# Side-chain changes in a nanobody against an archaeal Roadblock/LAMTOR2 protein

The target was a Roadblock/LAMTOR2 domain-containing protein from Archaea.

Target sequence: MLTRLLSNIDGVKACLLSREGEIVGGYGDGNITLFHQAMKMASDLKFGTVEEMWFEGNLTTVVATIRGGSSLWLTSDVLPVGRLSHEARSLRPIIEDLIEV

Starting nanobody, numbered sequentially along its chain: QVQLVESGGGLVQAGGSLRLSCAASGSNFTPYWMGWYRQAPGKQRELVAAIENDGRIDYGDFVKGRFTISRGNAKNTVYLQMNSLSVEDTAVYYCAALYPVFQGFFVLYWGQGTQVTVSS

Structure prediction before any mutation:
């Protein structure tokens, strides 16, 4: 069920679901260590709960927190960050219904 | 929107030193965090050093006291002093800066990178 949900999304180069630093579903390549470190850093800054972290450079990545210690990662070389964030927000409640805490 | 301008990379002999600089512009906010990542050919990008708005500093394990990160007076500028360089430090070094978007949302901007090459 997660495999079908996280299947090829138009304009999205990678779509990954991770849990505790491990990929548990999705497609494409991701720098798990880099993004996990960056998410942890943002959490350690004590500016409140991290809902999403955006990575802007040659590639655009949105990392959204999922309850139960998971995160959803969407990467594109063609879509703007706002579109990726919208996709992540659309997927979050569906993923959260499919996973057990 | 936010632009990161790196400088100071180049060719240096092993045992030598380089100082990298990075300035962020295009936002009225002070970045919460600035730092440096590096990527060598065939390897994943890894943290070198970071400095938080409150002055807290974090270094990658491989740094082992050889590099020092510091912040400029404006807090939108960061420096990386790299000493005792070895060929293993050859990589593209990327400046990064973390900004708020709104409650619970953050953005990390990357620079284009500056090449550091250490010759034996």
């Amino acid at each position: 069920m997660l495999t079908r949900l996280l299947s090829n999304i138009d304009g999205v180069k990678a779509c990954l679901l991770s849990r505790e630093g491990e990929i548990v579903g999705g497609y494409g390549d991701g720098n798990i260590t880099l993004f996990h470190q960056a998410m942890k850093m943002a959490s350690d800054l004590k500016f409140g709960t991290v809902e999403e972290m955006w990575f802007e450079g040659n590639l655009t990545t949105v990392v959204a927190t999922i309850r139960g210690g998971s995160s959803l990662w969407l990467t594109s070389d063609v879509l703007p960050v706002g579109r990726l964030s919208h996709e992540a927000r659309s997927l979050r409640p569906i993923i959260e219904d499919l996973i057990e805490v | 929107q936010v632009q990161l301008v790196e400088s100071g990379g180049g060719l240096v002999q092993a045992g030598g030193s380089l100082r990298l600089s990075c300035a962020a512009s295009g936002s009225n906010f002070t970045p919460y965090w600035m730092g440096w990542y590096r990527q060598a050919p065939g390897k994943q990008r890894e943290l070198v050093a970071a400095i938080e708005n409150d002055g807290r500093i974090d270094y990658g394990d491989f740094v082992k006291g050889r590099f020092t990160i510091s912040r400029g007076n404006a807090k939108n500028t960061v420096y990386l002093q790299m000493n005792s360089l070895s060929v293993e430090d050859t990589a593209v070094y990327y400046c990064a800066a973390l900004y708020p978007v709104f409650q619970g949302f953050f953005v990390l901007y990357w620079g284009q990178g500056t090449q550091v090459t250490v010759s034996s």

Each reported effect rested on a predicted interface, so structures and outcomes alike were computed rather than measured.

## 1. Y32G and E52Y

The binder was altered by Y32G in CDR1 and E52Y in CDR2, and its predicted grip on the target tightened greatly. Y32 had rested against target L45 and F47, whereas glycine only grazed L45. Y52 kept the glutamate's contact with target L45 and added M41, while binder P100 met target F47.

An aromatic ring plausibly suited this nonpolar helix surface better than a carboxylate, although neither change was tested alone. The variant became the current lead.

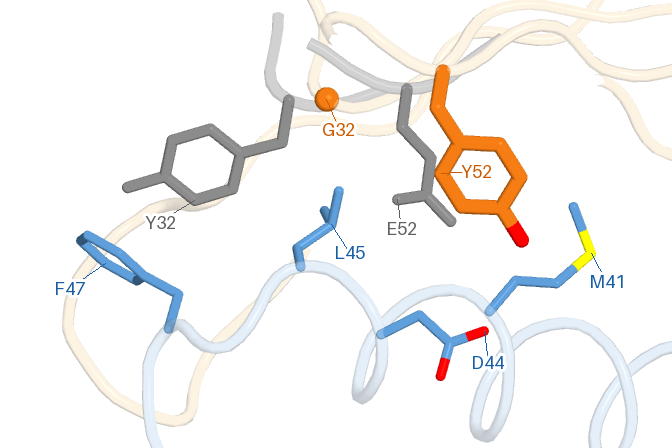
E52Y and Y32G, with old side chains in gray, new ones in orange, and target M41, D44, L45 and F47 in blue. Only one of the repeated predictions is pictured each time, with dashes for its possible hydrogen bonds; the text goes by what most predictions agree on, which may be fewer bonds.

## 2. F105R

With F105R in CDR3, engagement with the target likely faded sharply. Phenylalanine had lain across target strand residues E51, E52 and W54. Arginine retained the latter two and formed a salt bridge with E52, but brought its positive charge near target R89. Repulsion and the loss of the ring may have outweighed the new ion pair. The change was dropped.

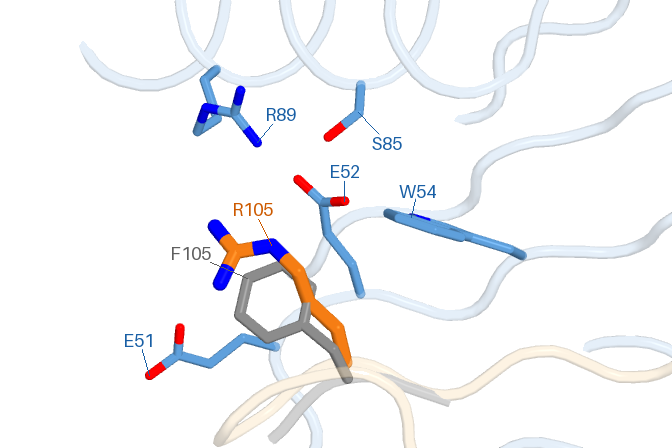
F105R beside target E51, E52, W54, S85 and R89.

## 3. F106N

The CDR3 change F106N amounted to a large loss for predicted binding. Phenylalanine had sat among target A42, L45, F47, V50 and M53, its backbone hydrogen-bonded to those of E52 and W54. Asparagine instead bonded to the backbone of target T49, the main-chain pairing moved to E51 and E52, and the pose shifted. A polar amide was probably a poor occupant for this hydrophobic pocket. The current lead stood.

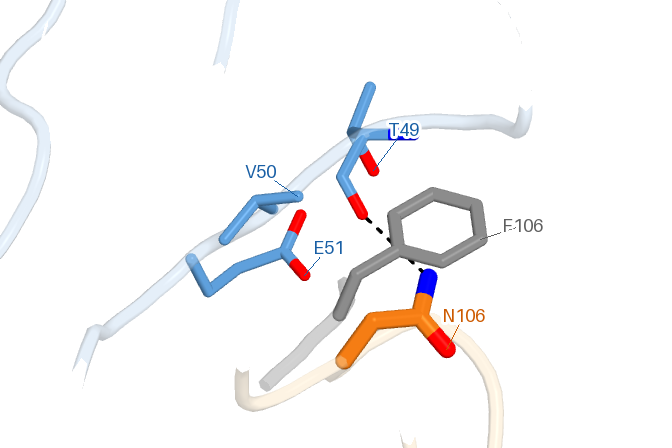
F106N near target T49, V50 and E51, with the old binder laid onto the new pose.

## 4. L98Y and Y109H

L98Y and Y109H in the binder's CDR3 left predicted binding about level with the current lead. L98 had touched target A42 and M53; tyrosine also reached A38, M41, L45 and F47 and hydrogen-bonded to the A38 backbone. H109 preserved the contact with target E56 and added a hydrogen bond to it.

Other contacts disappeared, including that of binder Y52 with target M41, so gains and losses may have cancelled. Neither change was carried forward.

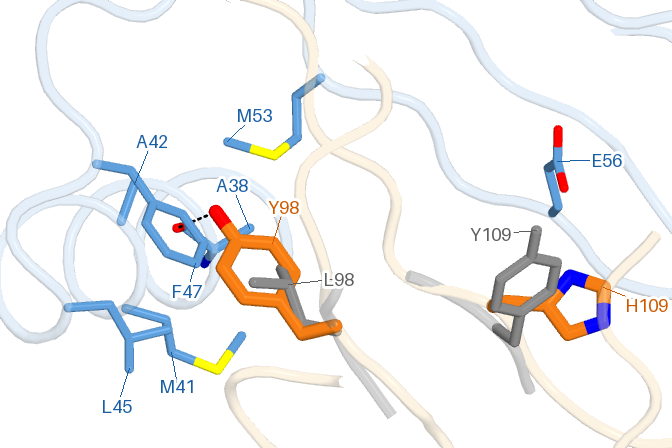
L98Y and Y109H with target A38, M41, A42, L45, F47, M53 and E56.

## 5. V107A

Applied to CDR3, V107A was predicted to be detrimental to binding. Valine had leaned on target W54 and E56, while alanine reached only W54. Branching at the beta carbon favors an extended backbone, so valine may have supported pairing with the target strand as well as covering its surface. The current lead kept V107.

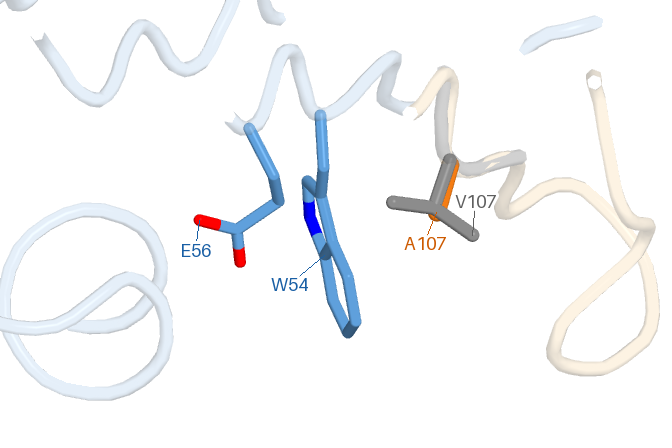
V107A opposite target W54 and E56.

## 6. F106G

The binder was altered by F106G, which greatly loosened its modelled grip. Glycine gave up all of the ring's packing against target A42, L45, F47, V50 and M53. Its backbone still bonded to target W54 but no longer to E52, and the binder settled in a different pose. An empty pocket and a more flexible main chain were both plausible costs, and the variant was set aside.

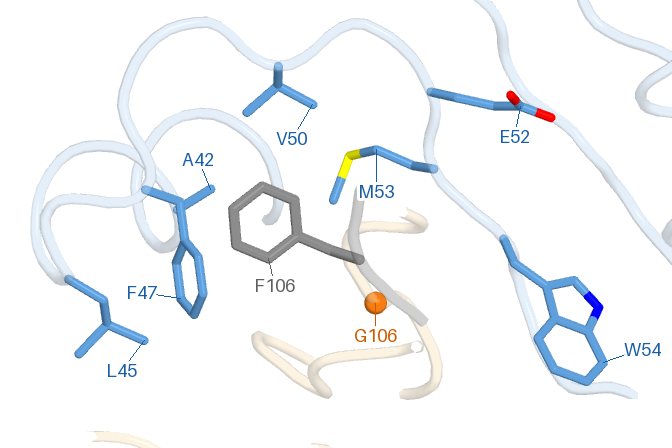
F106G amid target A42, L45, F47, V50, E52, M53 and W54.

## 7. F106V

The F106V variant's engagement with the target likely intensified. Valine touched only target F47 and M53, a smaller reach than phenylalanine's, but preserved the backbone hydrogen bonds with E52 and W54.

The contacts alone did not explain the gain. Unlike asparagine or glycine, valine offered both a nonpolar side chain and a strong preference for strand geometry, which may have mattered more than bulk. This variant became the current lead, adding F106V to Y32G and E52Y.

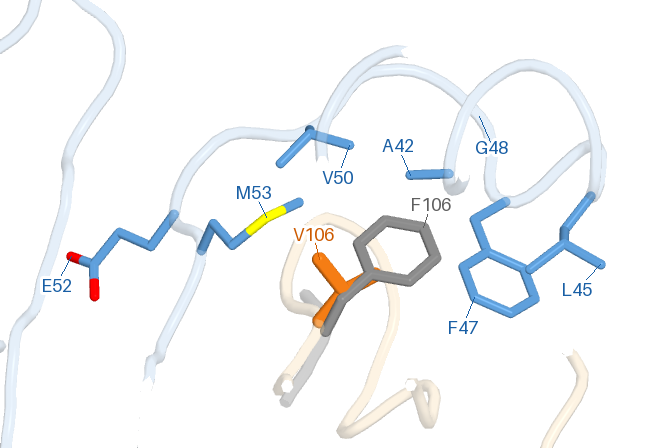
F106V among target A42, L45, F47, V50, E52 and M53.

## 8. F105T

As modelled, F105T was a loss for binding. Threonine stayed against target E52 and W54 but lacked phenylalanine's contact with E51, and binder Y52 parted from target D44. A small polar side chain probably covered this face of the strand less well than a broad ring. The current lead was unchanged.

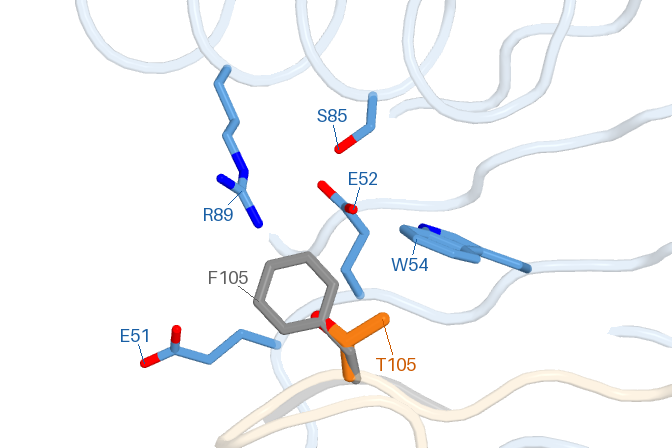
F105T with target E51, E52, W54, S85 and R89.

## 9. V107A with V106 in place

V107A, now on the binder carrying V106, sent predicted binding far below that of the current lead. Alanine again kept target W54 and lost E56, and this time the salt bridge between binder R56 and target D44 also disappeared. A penalty in both backgrounds strengthened the inference that valine's shape mattered here, and V107 stayed.

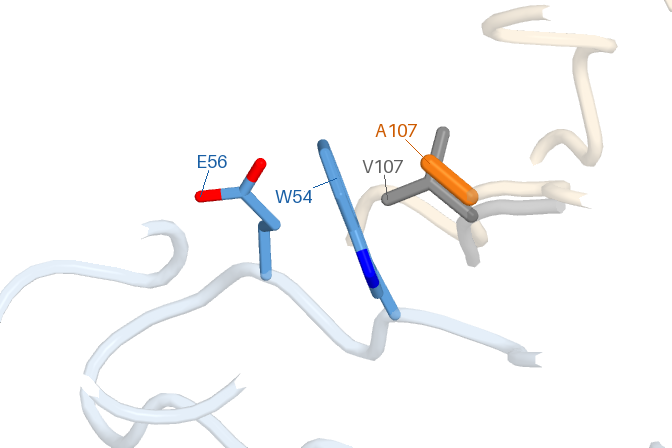
V107A next to target W54 and E56.

## 10. F105Y and L108R

Applied together in CDR3, F105Y and L108R were predicted to be highly detrimental. Y105 held target E52 and W54 and hydrogen-bonded to R89, but lost E51. R108 retained leucine's backbone bonds to target W54 and E56 and its contact with F55, and also reached A38.

Placing a charge between nonpolar target residues may have been costly, since arginine would have to shed water there. The tyrosine's share of the loss could not be separated, and both changes were dropped.

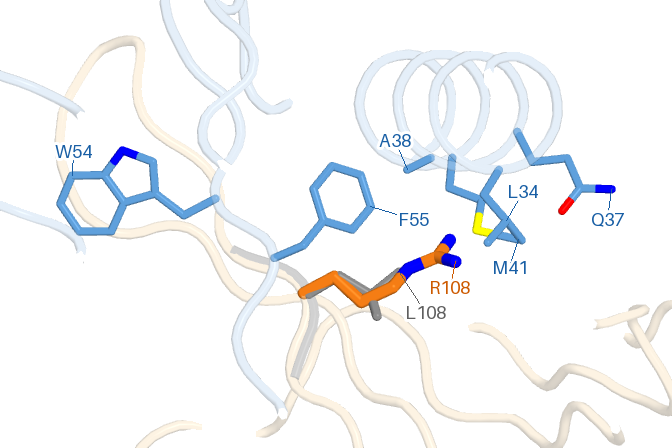
L108R near target L34, Q37, A38, M41, W54 and F55.

## 11. V107L

The binder was altered by V107L, and its computed grip became much looser. Leucine touched target W54 and E56 just as valine had. Elsewhere, binder F102 gained target W54 and binder W110 lost target G57.

These small differences did not account for so large a decline. Since both alanine and leucine fared poorly, valine's compact, beta-branched shape seemed more important than hydrophobicity alone. The current lead stood.

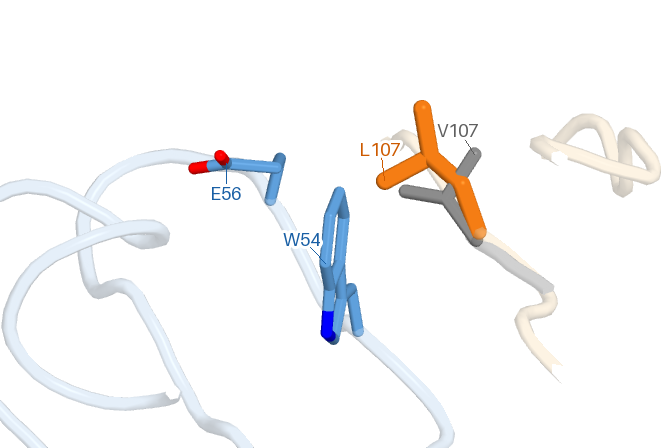
V107L against target W54 and E56.

## 12. G104N

With G104N in CDR3, engagement with the target likely faded. Asparagine conserved glycine's backbone bonds to target E51 and E52, lay against T49 and E51, and hydrogen-bonded to the T49 backbone. The added contacts gave no reason for a decline. Possibly the binder's loop needed a conformation that glycine adopts more easily than other residues. The change was not kept.

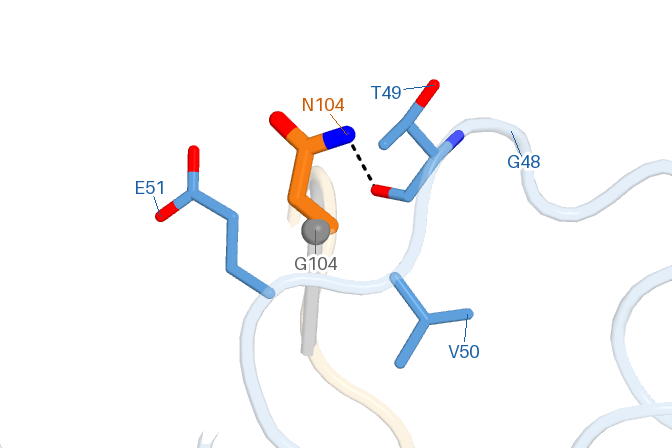
G104N beside target G48, T49, V50 and E51.

## 13. G104L

G104L represented a large loss for expected binding. Leucine also maintained the backbone bonds to target E51 and E52 and added packing against E51, but binder Y52 and R56 both lost hold of target D44. With a polar and a nonpolar replacement each disfavored, the likelier difficulty was having a sizeable side chain here at all. The current lead retained glycine.

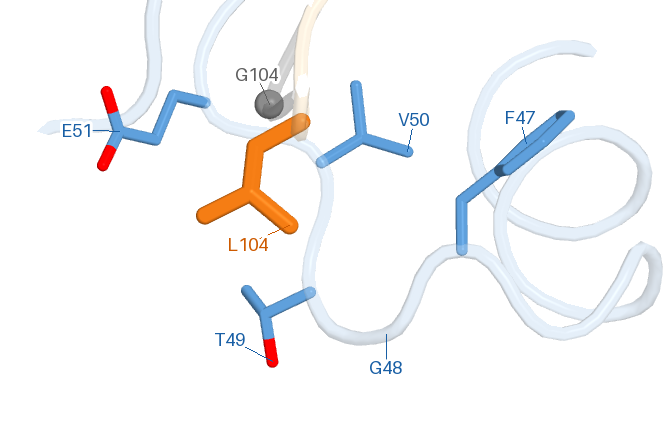
G104L alongside target F47, G48, T49, V50 and E51.

## 14. G104N and F105A

G104N and F105A on the binder brought predicted binding steeply down from the current lead. N104 again touched target T49 and E51 with its backbone bonds intact. A105 merely brushed target E52, where phenylalanine had covered E51, E52 and W54.

The decline exceeded that of G104N alone in the same background, suggesting that removal of the ring carried its own cost. Neither change was retained.

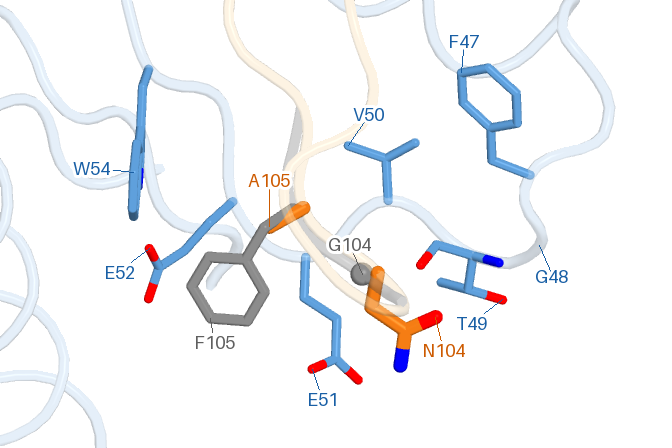
G104N and F105A with target F47, T49, V50, E51, E52 and W54.

## 15. L108F

Applied to this binder, L108F was predicted to be beneficial for binding. Phenylalanine kept leucine's backbone bonds to target W54 and E56 and its contact with F55, and extended to L34 on the helix. Binder V106 also gained a contact with target V50.

A larger, uncharged side chain apparently filled the nonpolar space between strand and helix more fully. The variant became the current lead, with F108 joining G32, Y52 and V106.

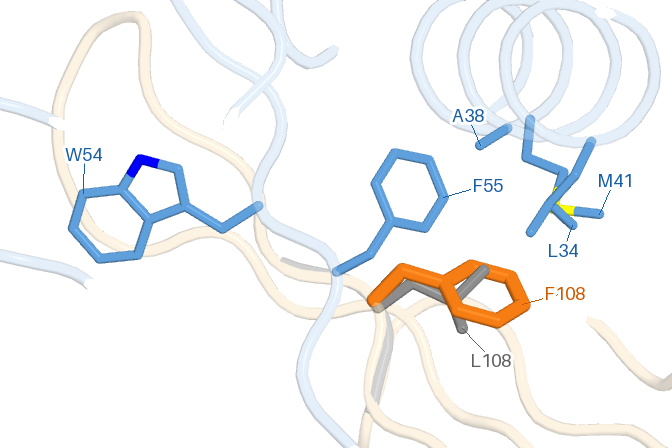
L108F among target L34, A38, M41, W54 and F55.

## 16. F105R and V107T

The binder was altered by F105R and V107T, and its predicted grip loosened. R105 kept only target W54 from the ring's contacts and again lay near target R89, now without a salt bridge. T107 touched target W54 and E56, whereas valine in the current lead touched only W54.

The earlier result for F105R made arginine a plausible cause, but the effect of threonine was never isolated. Both changes were discarded.

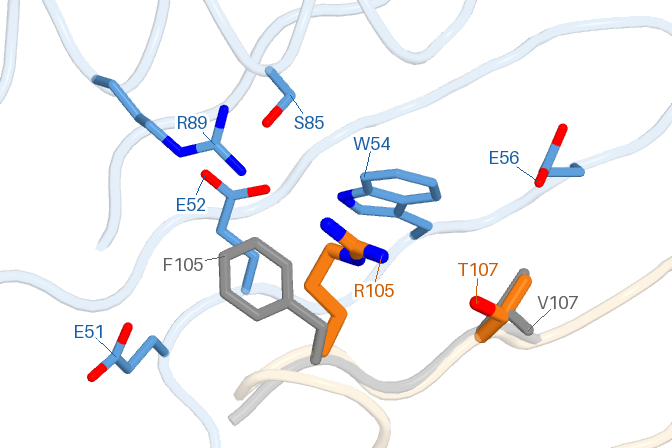
F105R and V107T facing target E51, E52, W54, E56 and R89.

## 17. L98Y

On its own, L98Y counted as a loss for predicted binding. Leucine in the current lead lay against target M41 and F47. Tyrosine added A38, A42 and L45, along with a hydrogen bond to the A38 backbone. However, binder Y52, F105 and F108 lost their respective contacts with target D44, E51 and L34.

As in the variant that paired it with Y109H, the bulky ring may have won contacts at the expense of other binder residues. The change was not kept.

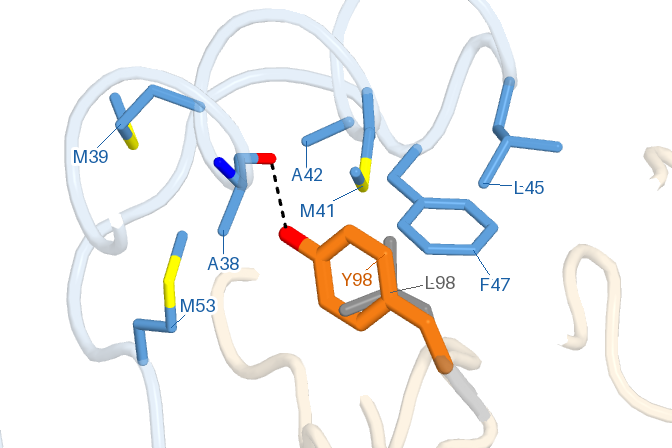
L98Y near target A38, M41, A42, L45, F47 and M53.

## The final design and the target's preferences

The best design overall was variant 15, carrying Y32G, E52Y, F106V and L108F. It was predicted to bind far better than the starting nanobody, and its interface was modelled with confidence.

Final sequence: QVQLVESGGGLVQAGGSLRLSCAASGSNFTPGWMGWYRQAPGKQRELVAAIYNDGRIDYGDFVKGRFTISRGNAKNTVYLQMNSLSVEDTAVYYCAALYPVFQGFVVFYWGQGTQVTVSS

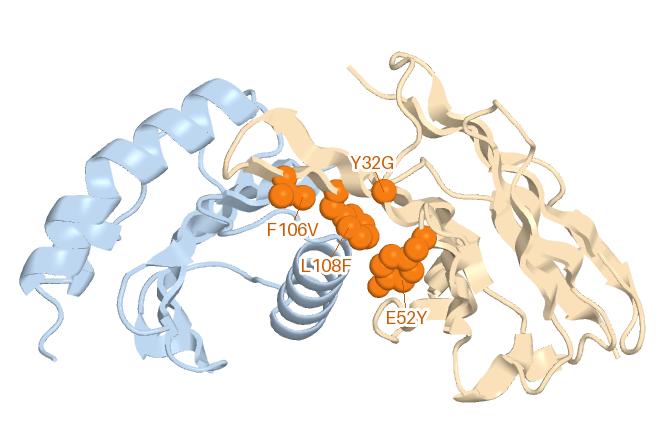
The whole final complex, with the target in pale blue, the binder in pale orange, and side chains that differ from the start as orange spheres.

The predictions favored a binder that paired with the target's strand, with the backbones of binder residues 104, 106, 108 and 110 hydrogen-bonded along target E51 to E56. On one face, they favored nonpolar side chains sized to their sites: a compact valine at 106 against target F47, V50 and M53, and a larger phenylalanine at 108 against L34 and F55. On the other face, binder F105 and V107 covered target W54, and glycine was preferred just before them at 104.

Along the target helix, the favored binder combined G32 with an aromatic Y52 against target M41, D44 and L45. It kept leucine at 98 and a salt bridge from its R56 to target D44.

The predictions argued against asparagine or leucine at binder position 104, small or positively charged residues at 105, a polar or missing side chain at 106, and alanine or leucine at 107. Tyrosine at 98 brought no benefit, and arginine at 108 was suspect, though tested only in a pair. Additional contacts were an unreliable guide to predicted binding, which seemed to depend more on side chains that fitted while leaving the backbone pairing intact.